The starting design was a helical minibinder of 86 residues, set against the putative septation protein SpoVG.

Target sequence: MEVTDVRLRRVNTEGRMRAIASITLDGEFVVHDIRVIDGNNGLFVAMPSKRTPDGEFRDIAHPINSNHRGKIQDAVLAEYHRLGEVEVEFEEAGAS

Starting binder: SMLRRMMLNIINDAFDVYIDLVKEDGGLTSRKSFLRRGERIFDDYADMQIRKAGSAALARNARRMKRVLLRMLRREWRRMAREANQ

A model of the two together, with the target as the first chain:
């Protein structure tokens, strides 16, 4: 199982959430609502869960082993940082 | 010991992060839902920390750390539920 695409939107919040993402697995399957979270010791990636109309949370999708969880986290965080670098370059170009 | 300190740090960090997320995402749910989500957040957070550390000893203790966290979360759920009823 390989992460073949990441689409991510950075967010500005007072809380811990820093981005919402979707990943494509093996070019064939998309998982939405993955979140980049500001933890106490760096960023991590939380798999989606859904708040249902009754106010509960339900699991949507998650990896079941450390290797695949690591692949997902690495891919999502790489895109997060890449977009942060693009934003900085845009702002600096606008300032000059 | 170093291992014990690392385990406690991971547990306490996961607790703090999860409680903040609960407050950000609309507050308290049922106890069952609260614990299930906490377990998933722990899996995501702890796995990152264990992988960064490269520690087989931490990995072998992941289930123990999760059990400790869930005990802490049960206690916290009761406290938060009492406050919501005031």
């Amino acid at each position: 199982m390989e992460v073949t695409d990441v689409r991510l939107r950075r967010v500005n919040t007072e809380g811990r959430m820093r981005a919402i993402a979707s990943i494509t697995l093996d070019g064939e399957f998309v998982v939405h609502d993955i979140r980049v979270i500001d933890g106490n010791n760096g960023l991590f990636v939380a798999m989606p869960s859904k708040r249902t109309p009754d106010g509960e949370f339900r699991d949507i999708a998650h990896p079941i082993n450390s290797n695949h969880r690591g692949k997902i986290q690495d891919a999502v965080l790489a895109e997060y940082h890449r977009l942060g670098e693009v934003e900085v370059e845009f702002e600096e170009a606008g300032a000059s | 010991s170093m291992l014990r300190r690392m385990m406690l740090n991971i547990i306490n960090d996961a607790f703090d992060v999860y409680i903040d997320l609960v407050k950000e995402d609309g507050g308290l749910t049922s106890r069952k839902s609260f614990l299930r989500r906490g377990e998933r957040i722990f899996d995501d957070y702890a796995d990152m920390q264990i992988r960064k550390a490269g520690s087989a000893a931490l990995a072998r203790n992941a289930r123990r750390m999760k059990r400790v966290l869930l005990r802490m979360l049960r206690r916290e759920w009761r406290r938060m539920a009492r406050e919501a009823n005031q």

The binder's first helix lay across the target's Arg16, Ile37 and Gly39, and the loop after it reached the target's Arg51, Glu56 and Phe57. Its second helix crossed the target strand bearing Phe44 and met a target helix at Ser66, Arg69, Gln73 and Asp74. Nothing was measured in a lab: all structures and outcomes here were computed. Each trial modified the current lead, initially this design, and was compared with it.

The first trial was p.Leu21Ser/p.Arg36Val/p.Arg40Gln/p.Asp44Glu. Leu21 had rested on the target's Ile37 and Arg36 near its Arg58, while Arg40 and Asp44 formed salt bridges with its Asp59 and Arg69. The set was predicted to impair binding severely, leaving no reliable pose. Losing a hydrophobic contact while disturbing two charge pairs may have been too much.

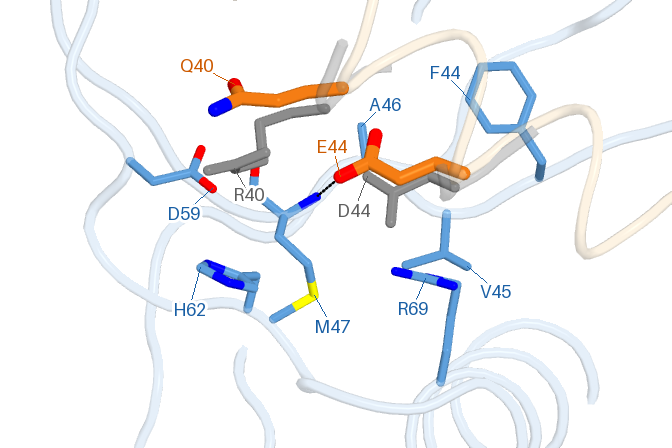
The binder's p.Asp44Glu and p.Arg40Gln near target Phe44, Asp59 and Arg69, with old side chains gray, new ones orange and target residues blue. Each close-up shows one of several predicted models, with close polar atoms joined by dashes; the text follows the consensus of the predictions, so the two can differ.

Next came p.Glu24Gln/p.Ser33Thr/p.Met48Leu/p.Arg51Asn. In order, the old residues touched the target's Gly15 and Arg16; Glu56 and Phe57; Phe44 and Gln73; and Gly70 and Asp74. The modelled interaction got weaker. Thr33 kept its neighbours, but Gln24 only grazed the target, Leu48 lost the target's Gln73, and Asn51 gave up the salt bridge to its Asp74. Shorter or uncharged side chains probably loosened both ends of the interface.

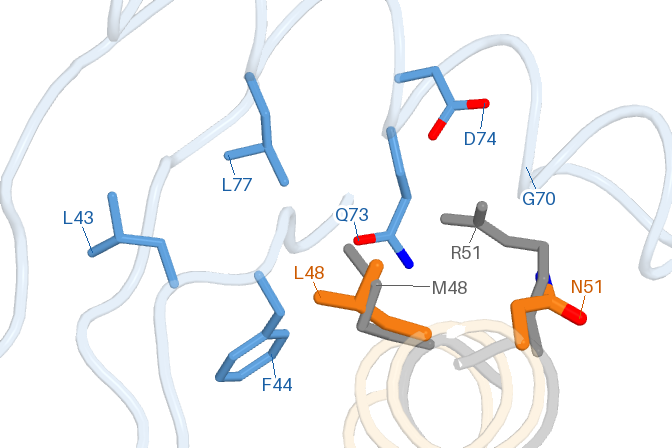
The binder's p.Met48Leu and p.Arg51Asn beside target Phe44, Gln73 and Asp74.

The single substitution p.Leu21Phe enlarged the side chain lying on the target's Ile37. It was expected to reduce affinity. The ring still met that residue, and the binder even gained contacts elsewhere, so the contacts left this result unexplained.

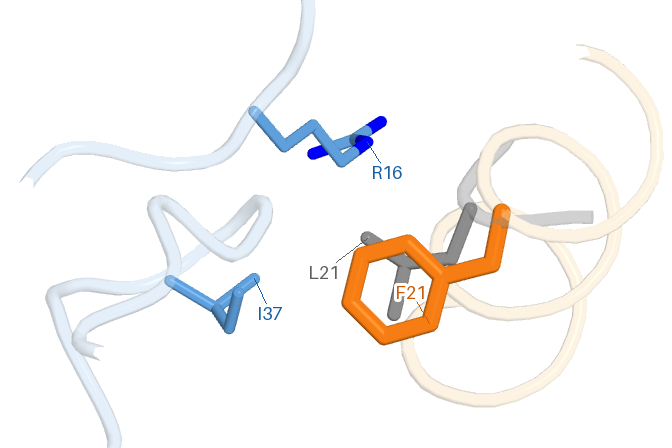
The binder's p.Leu21Phe next to target Arg16 and Ile37.

In p.Asp16Glu/p.Asp25Asn/p.Arg40Lys/p.Ile41Pro, Asp25 and Arg40 had paired with the target's Arg35 and Asp59, while Asp16 and Ile41 only brushed the surface. This was predicted to destabilize the complex greatly, and no dependable pose emerged. Proline was the main suspect, since it lacks the backbone hydrogen needed in the middle of a helix.

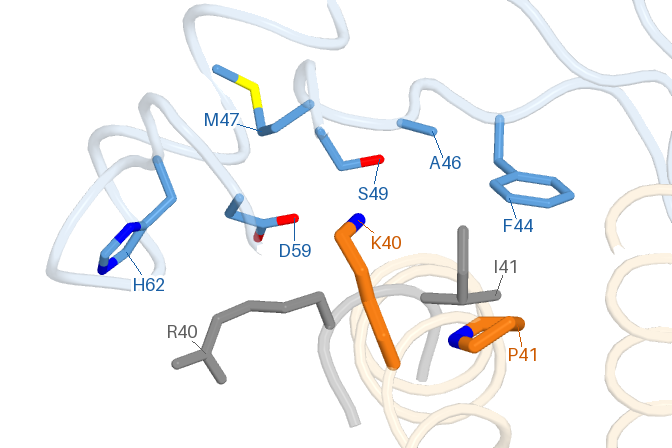
The binder's p.Arg40Lys and p.Ile41Pro near target Phe44, Ala46 and Asp59.

The following trial, p.Asp13Trp/p.Asp25Pro/p.Thr29Ile/p.Arg36Lys, replaced residues that sat against the target's Asn40, Arg35, Phe57 and Arg58, respectively. The modelled interaction became much weaker. Trp13 traded a hydrogen bond for packing, Pro25 had no lasting partner, and Ile29 shifted to the target's Arg51 and Gly55. The binder's Glu24 also lost its grip, suggesting that proline had disturbed the end of the first helix.

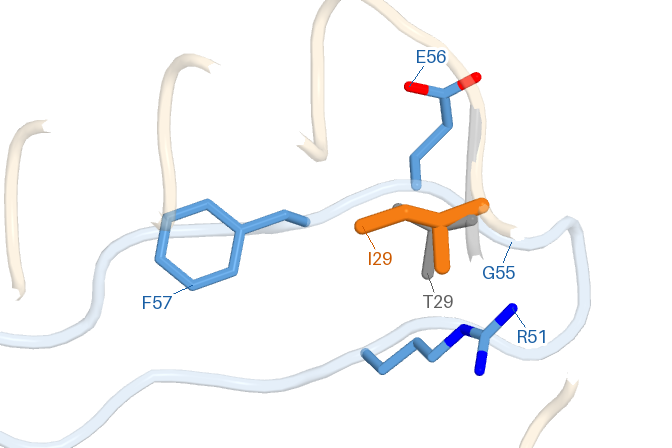
The binder's p.Thr29Ile among target Arg51, Gly55, Glu56 and Phe57.

With p.Tyr45Phe, a hydroxyl was removed from a second-helix ring that lay against the target's Phe44. The substitution was predicted to improve binding, and the variant became the current lead. Phe45 kept that contact and added the target's Gly39. The tyrosine hydroxyl had made no hydrogen bond to the target, so a plain hydrophobic ring probably fitted this patch more closely.

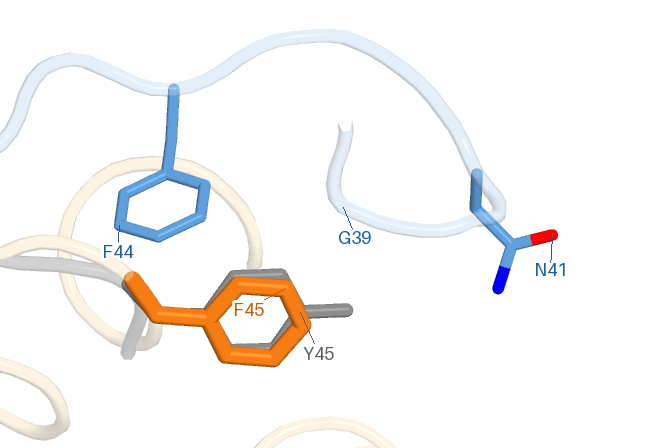
The binder's p.Tyr45Phe beside target Gly39, Asn41 and Phe44.

Nearby, p.Val17Ile added one carbon to a first-helix residue nestled among the target's Arg16, Gly39 and Phe44. Predicted binding was essentially unchanged, and the lead kept its valine. Isoleucine touched the same residues, so the site apparently tolerated a slightly larger branched side chain without rewarding it.

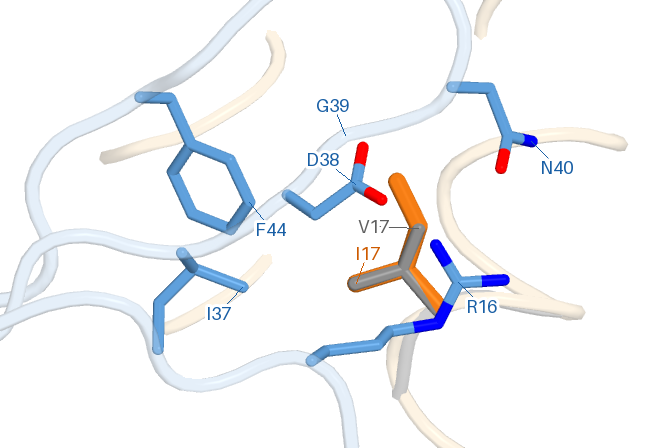
The binder's p.Val17Ile near target Arg16, Gly39 and Phe44.

The trial p.Val22Phe/p.Leu28Met/p.Gly54Asp involved residues with little direct contact: only Leu28 brushed the target, at its Arg51. Affinity was expected to fall. Met28 gained a hydrogen bond to that arginine through its backbone, while Phe22 and Asp54 stayed clear of the target. The contacts did not explain the loss, though the binder's loop at position 54 may have needed glycine's flexibility.

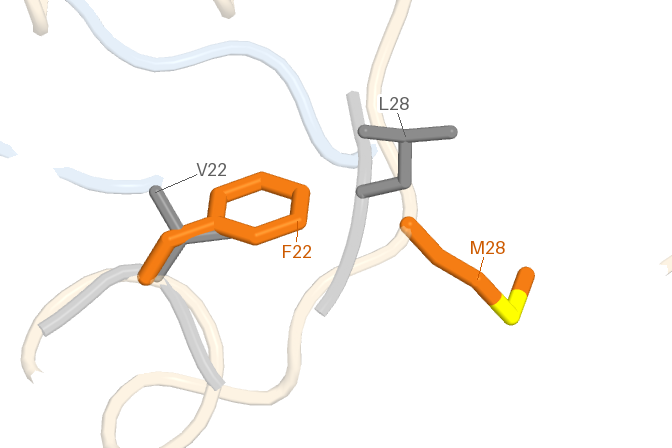
The binder's p.Leu28Met and p.Val22Phe, with no target residue close enough to be drawn.

Then came p.Ser30Asp/p.Arg37Lys/p.Arg40Phe/p.Phe45Met. The old residues had engaged the target's Glu56, Phe57, Asp59 and Phe44, in that order. The combination was predicted to impair binding heavily. Asp30 lost the hydrogen bonds to the target's Glu56, Phe40 found packing but could form no salt bridge, and Met45 lost the target's Gly39. The acidic target residues here probably wanted hydrogen-bond donors and positive charge.

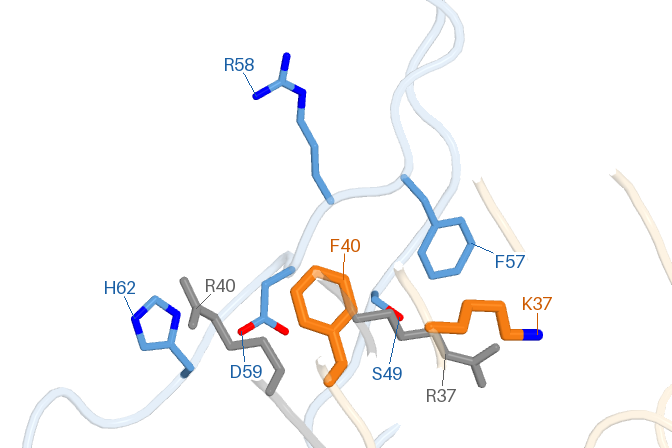
The binder's p.Arg40Phe and p.Arg37Lys near target Ser49, Phe57 and Asp59.

In p.Val17Phe/p.Leu21Glu/p.Asp47Glu, Val17 and Leu21 had covered the target's Phe44 and Ile37, and Asp47 had bonded to its Ser66 and Arg69. The modelled interaction weakened drastically, with no trustworthy pose. A bulky ring in a snug site and a charge against an isoleucine were both plausible causes.

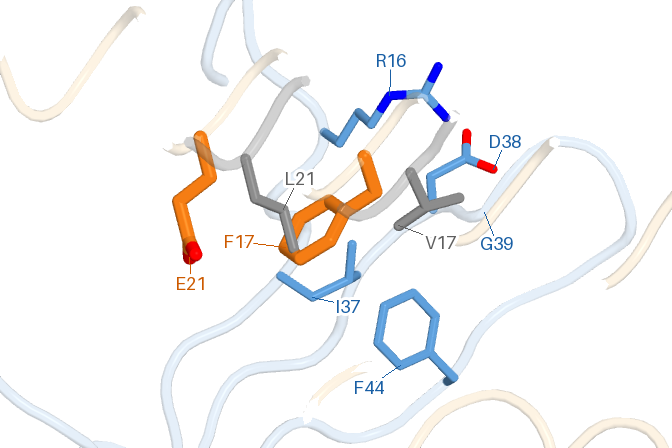
The binder's p.Val17Phe and p.Leu21Glu facing target Arg16, Ile37 and Phe44.

Val17 was changed again in p.Val17Met/p.Asp25Thr/p.Gly27Asp. In the current lead, Asp25 bonded through its backbone to the target's Arg51, which Gly27 just skimmed. A large drop in affinity was expected. Met17 no longer met the target's Gly39, Thr25 lost the hydrogen bond, and Asp27 formed no salt bridge. Poorer packing and an altered turn may both have contributed.

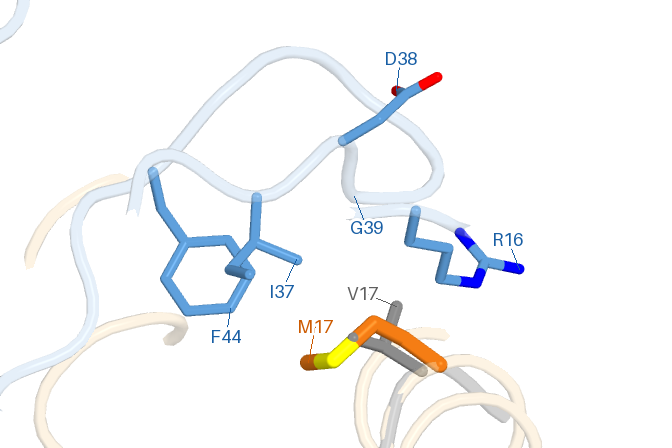
The binder's p.Val17Met beside target Arg16, Gly39 and Phe44.

The substitutions p.Glu24Ala/p.Arg37Met/p.Arg40Lys replaced a hydrogen-bond partner of the target's Arg16 backbone and residues touching its Phe57 and Asp59. They were predicted to destabilize the complex substantially. Met37 still packed and Lys40 kept the salt bridge, but Ala24 lost contact altogether. That pointed toward Glu24, whose replacement by glutamine had also been part of a setback.

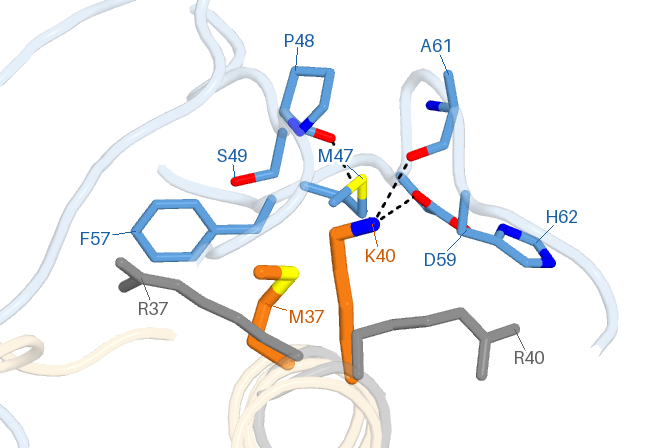
The binder's p.Arg40Lys and p.Arg37Met near target Phe57, Asp59 and Ala61.

Another trial, p.Val17Met/p.Leu21Ile/p.Arg36Tyr/p.Met48Tyr, altered three residues packed over the target's Ile37 and Phe44, plus an arginine at the fringe of its Asp59. Predicted binding was badly impaired, and the binder had no convincing placement. The three packing positions stayed largely hydrophobic, which hinted that shape mattered too.

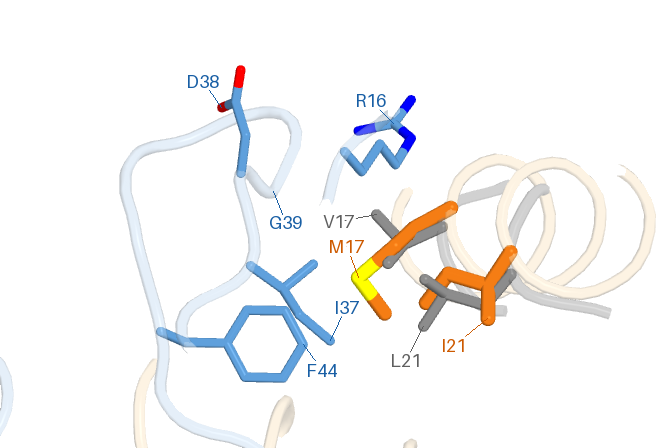
The binder's p.Val17Met and p.Leu21Ile against target Arg16, Ile37 and Phe44.

In p.Leu21Arg/p.Gly26Leu/p.Ile41Val/p.Asp43Leu, Leu21 and Ile41 had packed against the target's Ile37 and Phe44, Gly26 had bonded to its Arg51, and Asp43 had grazed its Arg69. The modelled interaction was far weaker, without a settled pose. Arg21 would have brought positive charge to a hydrophobic spot near the target's Arg16, and leucine may have strained the glycine turn.

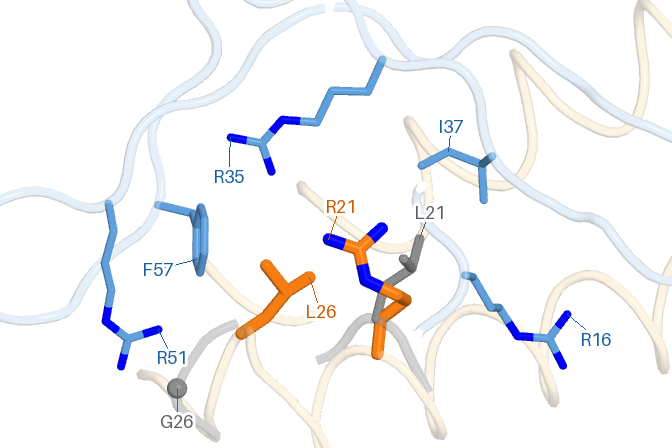
The binder's p.Leu21Arg and p.Gly26Leu, laid onto the earlier design's pose, near target Arg16, Ile37 and Arg51.

Next was p.Asp16Glu/p.Arg37His/p.Asp47Phe. Asp16 had hardly reached the target's Arg16, Arg37 lay on its Phe57, and Asp47 bonded to its Ser66 and Arg69. The set was expected to enhance affinity and became the current lead. Glu16 gained a hydrogen bond to the target's Asn40, His37 stayed on its Phe57, and Phe47 spread across its Ser66, Arg69, Gly70 and Gln73. A flat ring may suit the space over that glycine well enough to repay a lost salt bridge, though no substitution could be credited alone.

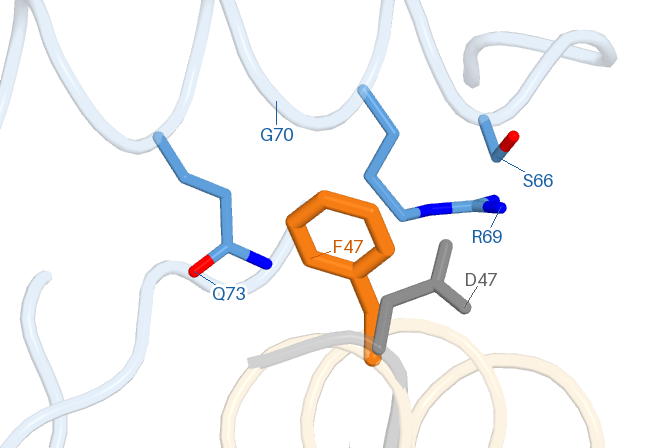
The binder's p.Asp47Phe over target Ser66, Arg69, Gly70 and Gln73.

The trial p.Asp25Gly/p.Leu28Pro/p.Thr29Ala/p.Asp44Phe changed three residues by the target's Arg51, Gly55 and Phe57, along with the aspartate bonded to its Arg69 and Met47 backbone. It was predicted to destabilize the complex sharply. Pro28 and Ala29 still found contacts, but Phe44 on the binder replaced those bonds with packing alone. Unlike position 47, this site seemed to need its acid, although the reshaped loop could share the blame.

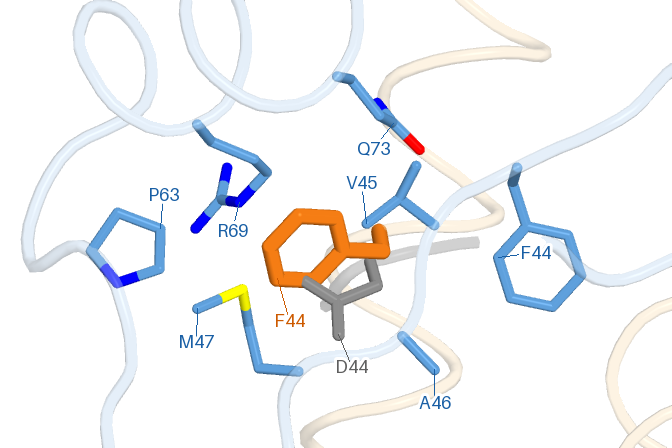
The binder's p.Asp44Phe near target Val45, Met47, Pro63 and Arg69.

In p.Leu28Gly/p.Ser30Val/p.Arg51Trp, Leu28 had been a marginal contact, Ser30 hydrogen-bonded to the target's Glu56, and the binder's Arg51 paired with the target's Asp74. Affinity was expected to drop steeply, and no credible pose remained. Removing the polar partners of two target acids was a likely reason.

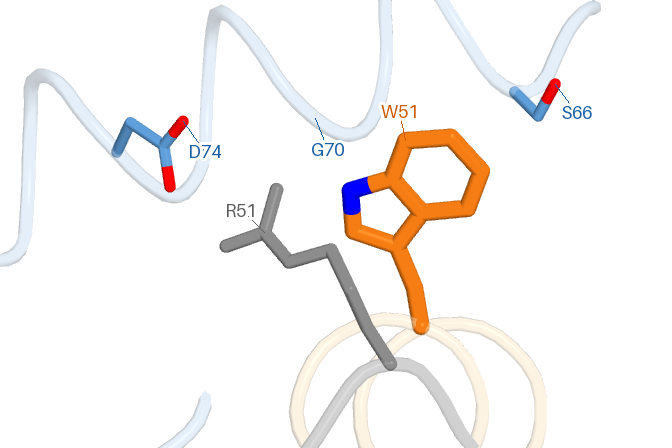
The binder's p.Arg51Trp beside target Ser66, Gly70 and Asp74.

Then came p.Val22Phe/p.Leu28Met/p.Arg40Lys/p.Trp77Tyr. Val22 and the third helix's Trp77 had no lasting target contact, Leu28 skimmed the target's Arg51, and Arg40 met its Asp59 and His62. The modelled interaction got stronger, making this the current lead. Phe22 now packed against the target's Phe57, Met28 bonded to its Arg51 through the backbone, and Tyr77 stayed out of contact. Lys40 kept the salt bridge and added hydrogen bonds to the target backbone at Pro48 and Ala61, where its compact charged tip probably fitted well. These substitutions, except Tyr77, had all appeared in weaker variants, so their value apparently depended on their company.

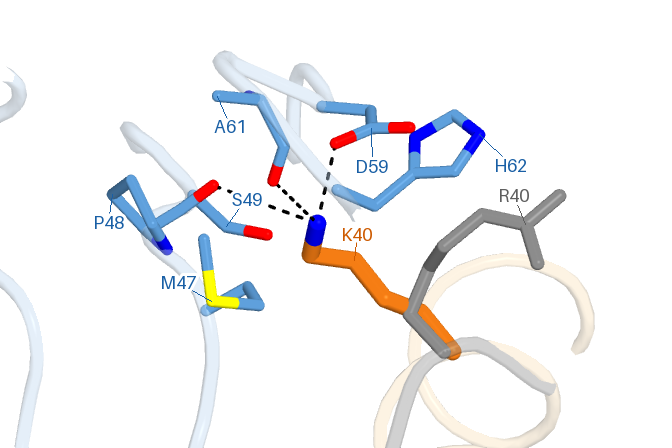
The binder's p.Arg40Lys among target Met47, Pro48, Asp59 and Ala61.

The trial p.Val17Tyr/p.Asp25Tyr/p.Asp43Trp placed rings where Val17 met the target's Gly39 and Phe44, Asp25 formed a salt bridge with its Arg51, and Asp43 brushed its Arg69. This was predicted to impair binding severely, and the pose became unreliable. Crowding at position 17 and the loss of a charge pair were plausible causes.

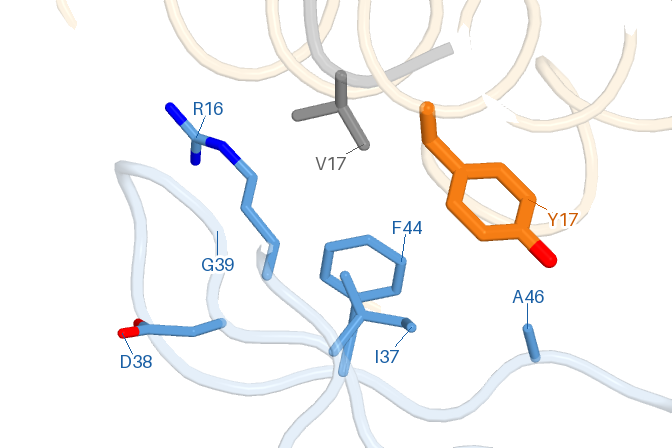
The binder's p.Val17Tyr near target Arg16, Gly39 and Phe44.

The best design overall carried p.Asp16Glu/p.Val22Phe/p.Leu28Met/p.Arg37His/p.Arg40Lys/p.Tyr45Phe/p.Asp47Phe/p.Trp77Tyr. It was predicted to bind far better than the start, with a confidently modelled interface.

Its sequence: SMLRRMMLNIINDAFEVYIDLFKEDGGMTSRKSFLRHGEKIFDDFAFMQIRKAGSAALARNARRMKRVLLRMLRREYRRMAREANQ

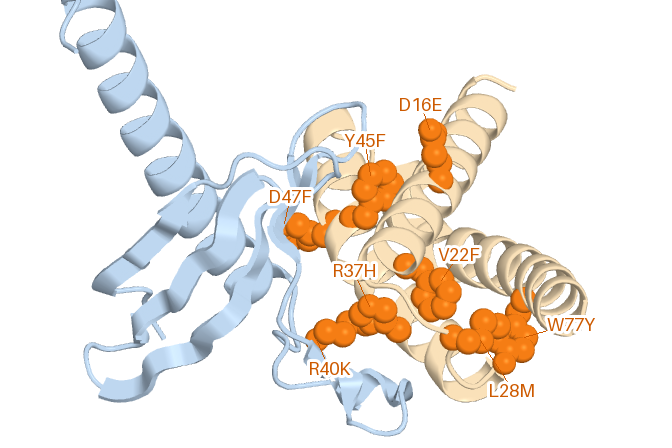
The whole final complex, with the target pale blue, the binder pale orange and side chains that differ from the start as orange spheres.

For this target, the predictions favored a closely fitted hydrophobic centre: valine or isoleucine at binder position 17, leucine at 21, and Ile41, Phe45 and Met48 over the target's Phe44. Phenylalanine over tyrosine at 45 was the one gain traced to a single substitution. The successful combinations also placed Phe47 on the target's helix and Phe22 and His37 against its Phe57.

Around that centre, they favored specific polar partners. The binder's Glu16, Asp20 and Glu24 engaged the target's Arg16, and Asp25 and Asp44 paired with its Arg51 and Arg69. The binder's Ser30, Lys40 and Arg51 met the target's Glu56, Asp59 and Asp74. The changes to avoid, mostly inferred from combined substitutions, were proline in the contacting helices, replacing the loop glycines, large side chains at 17, aromatic or polar ones at 21, and stripping the charge from binder positions 24, 25, 40, 44 or 51.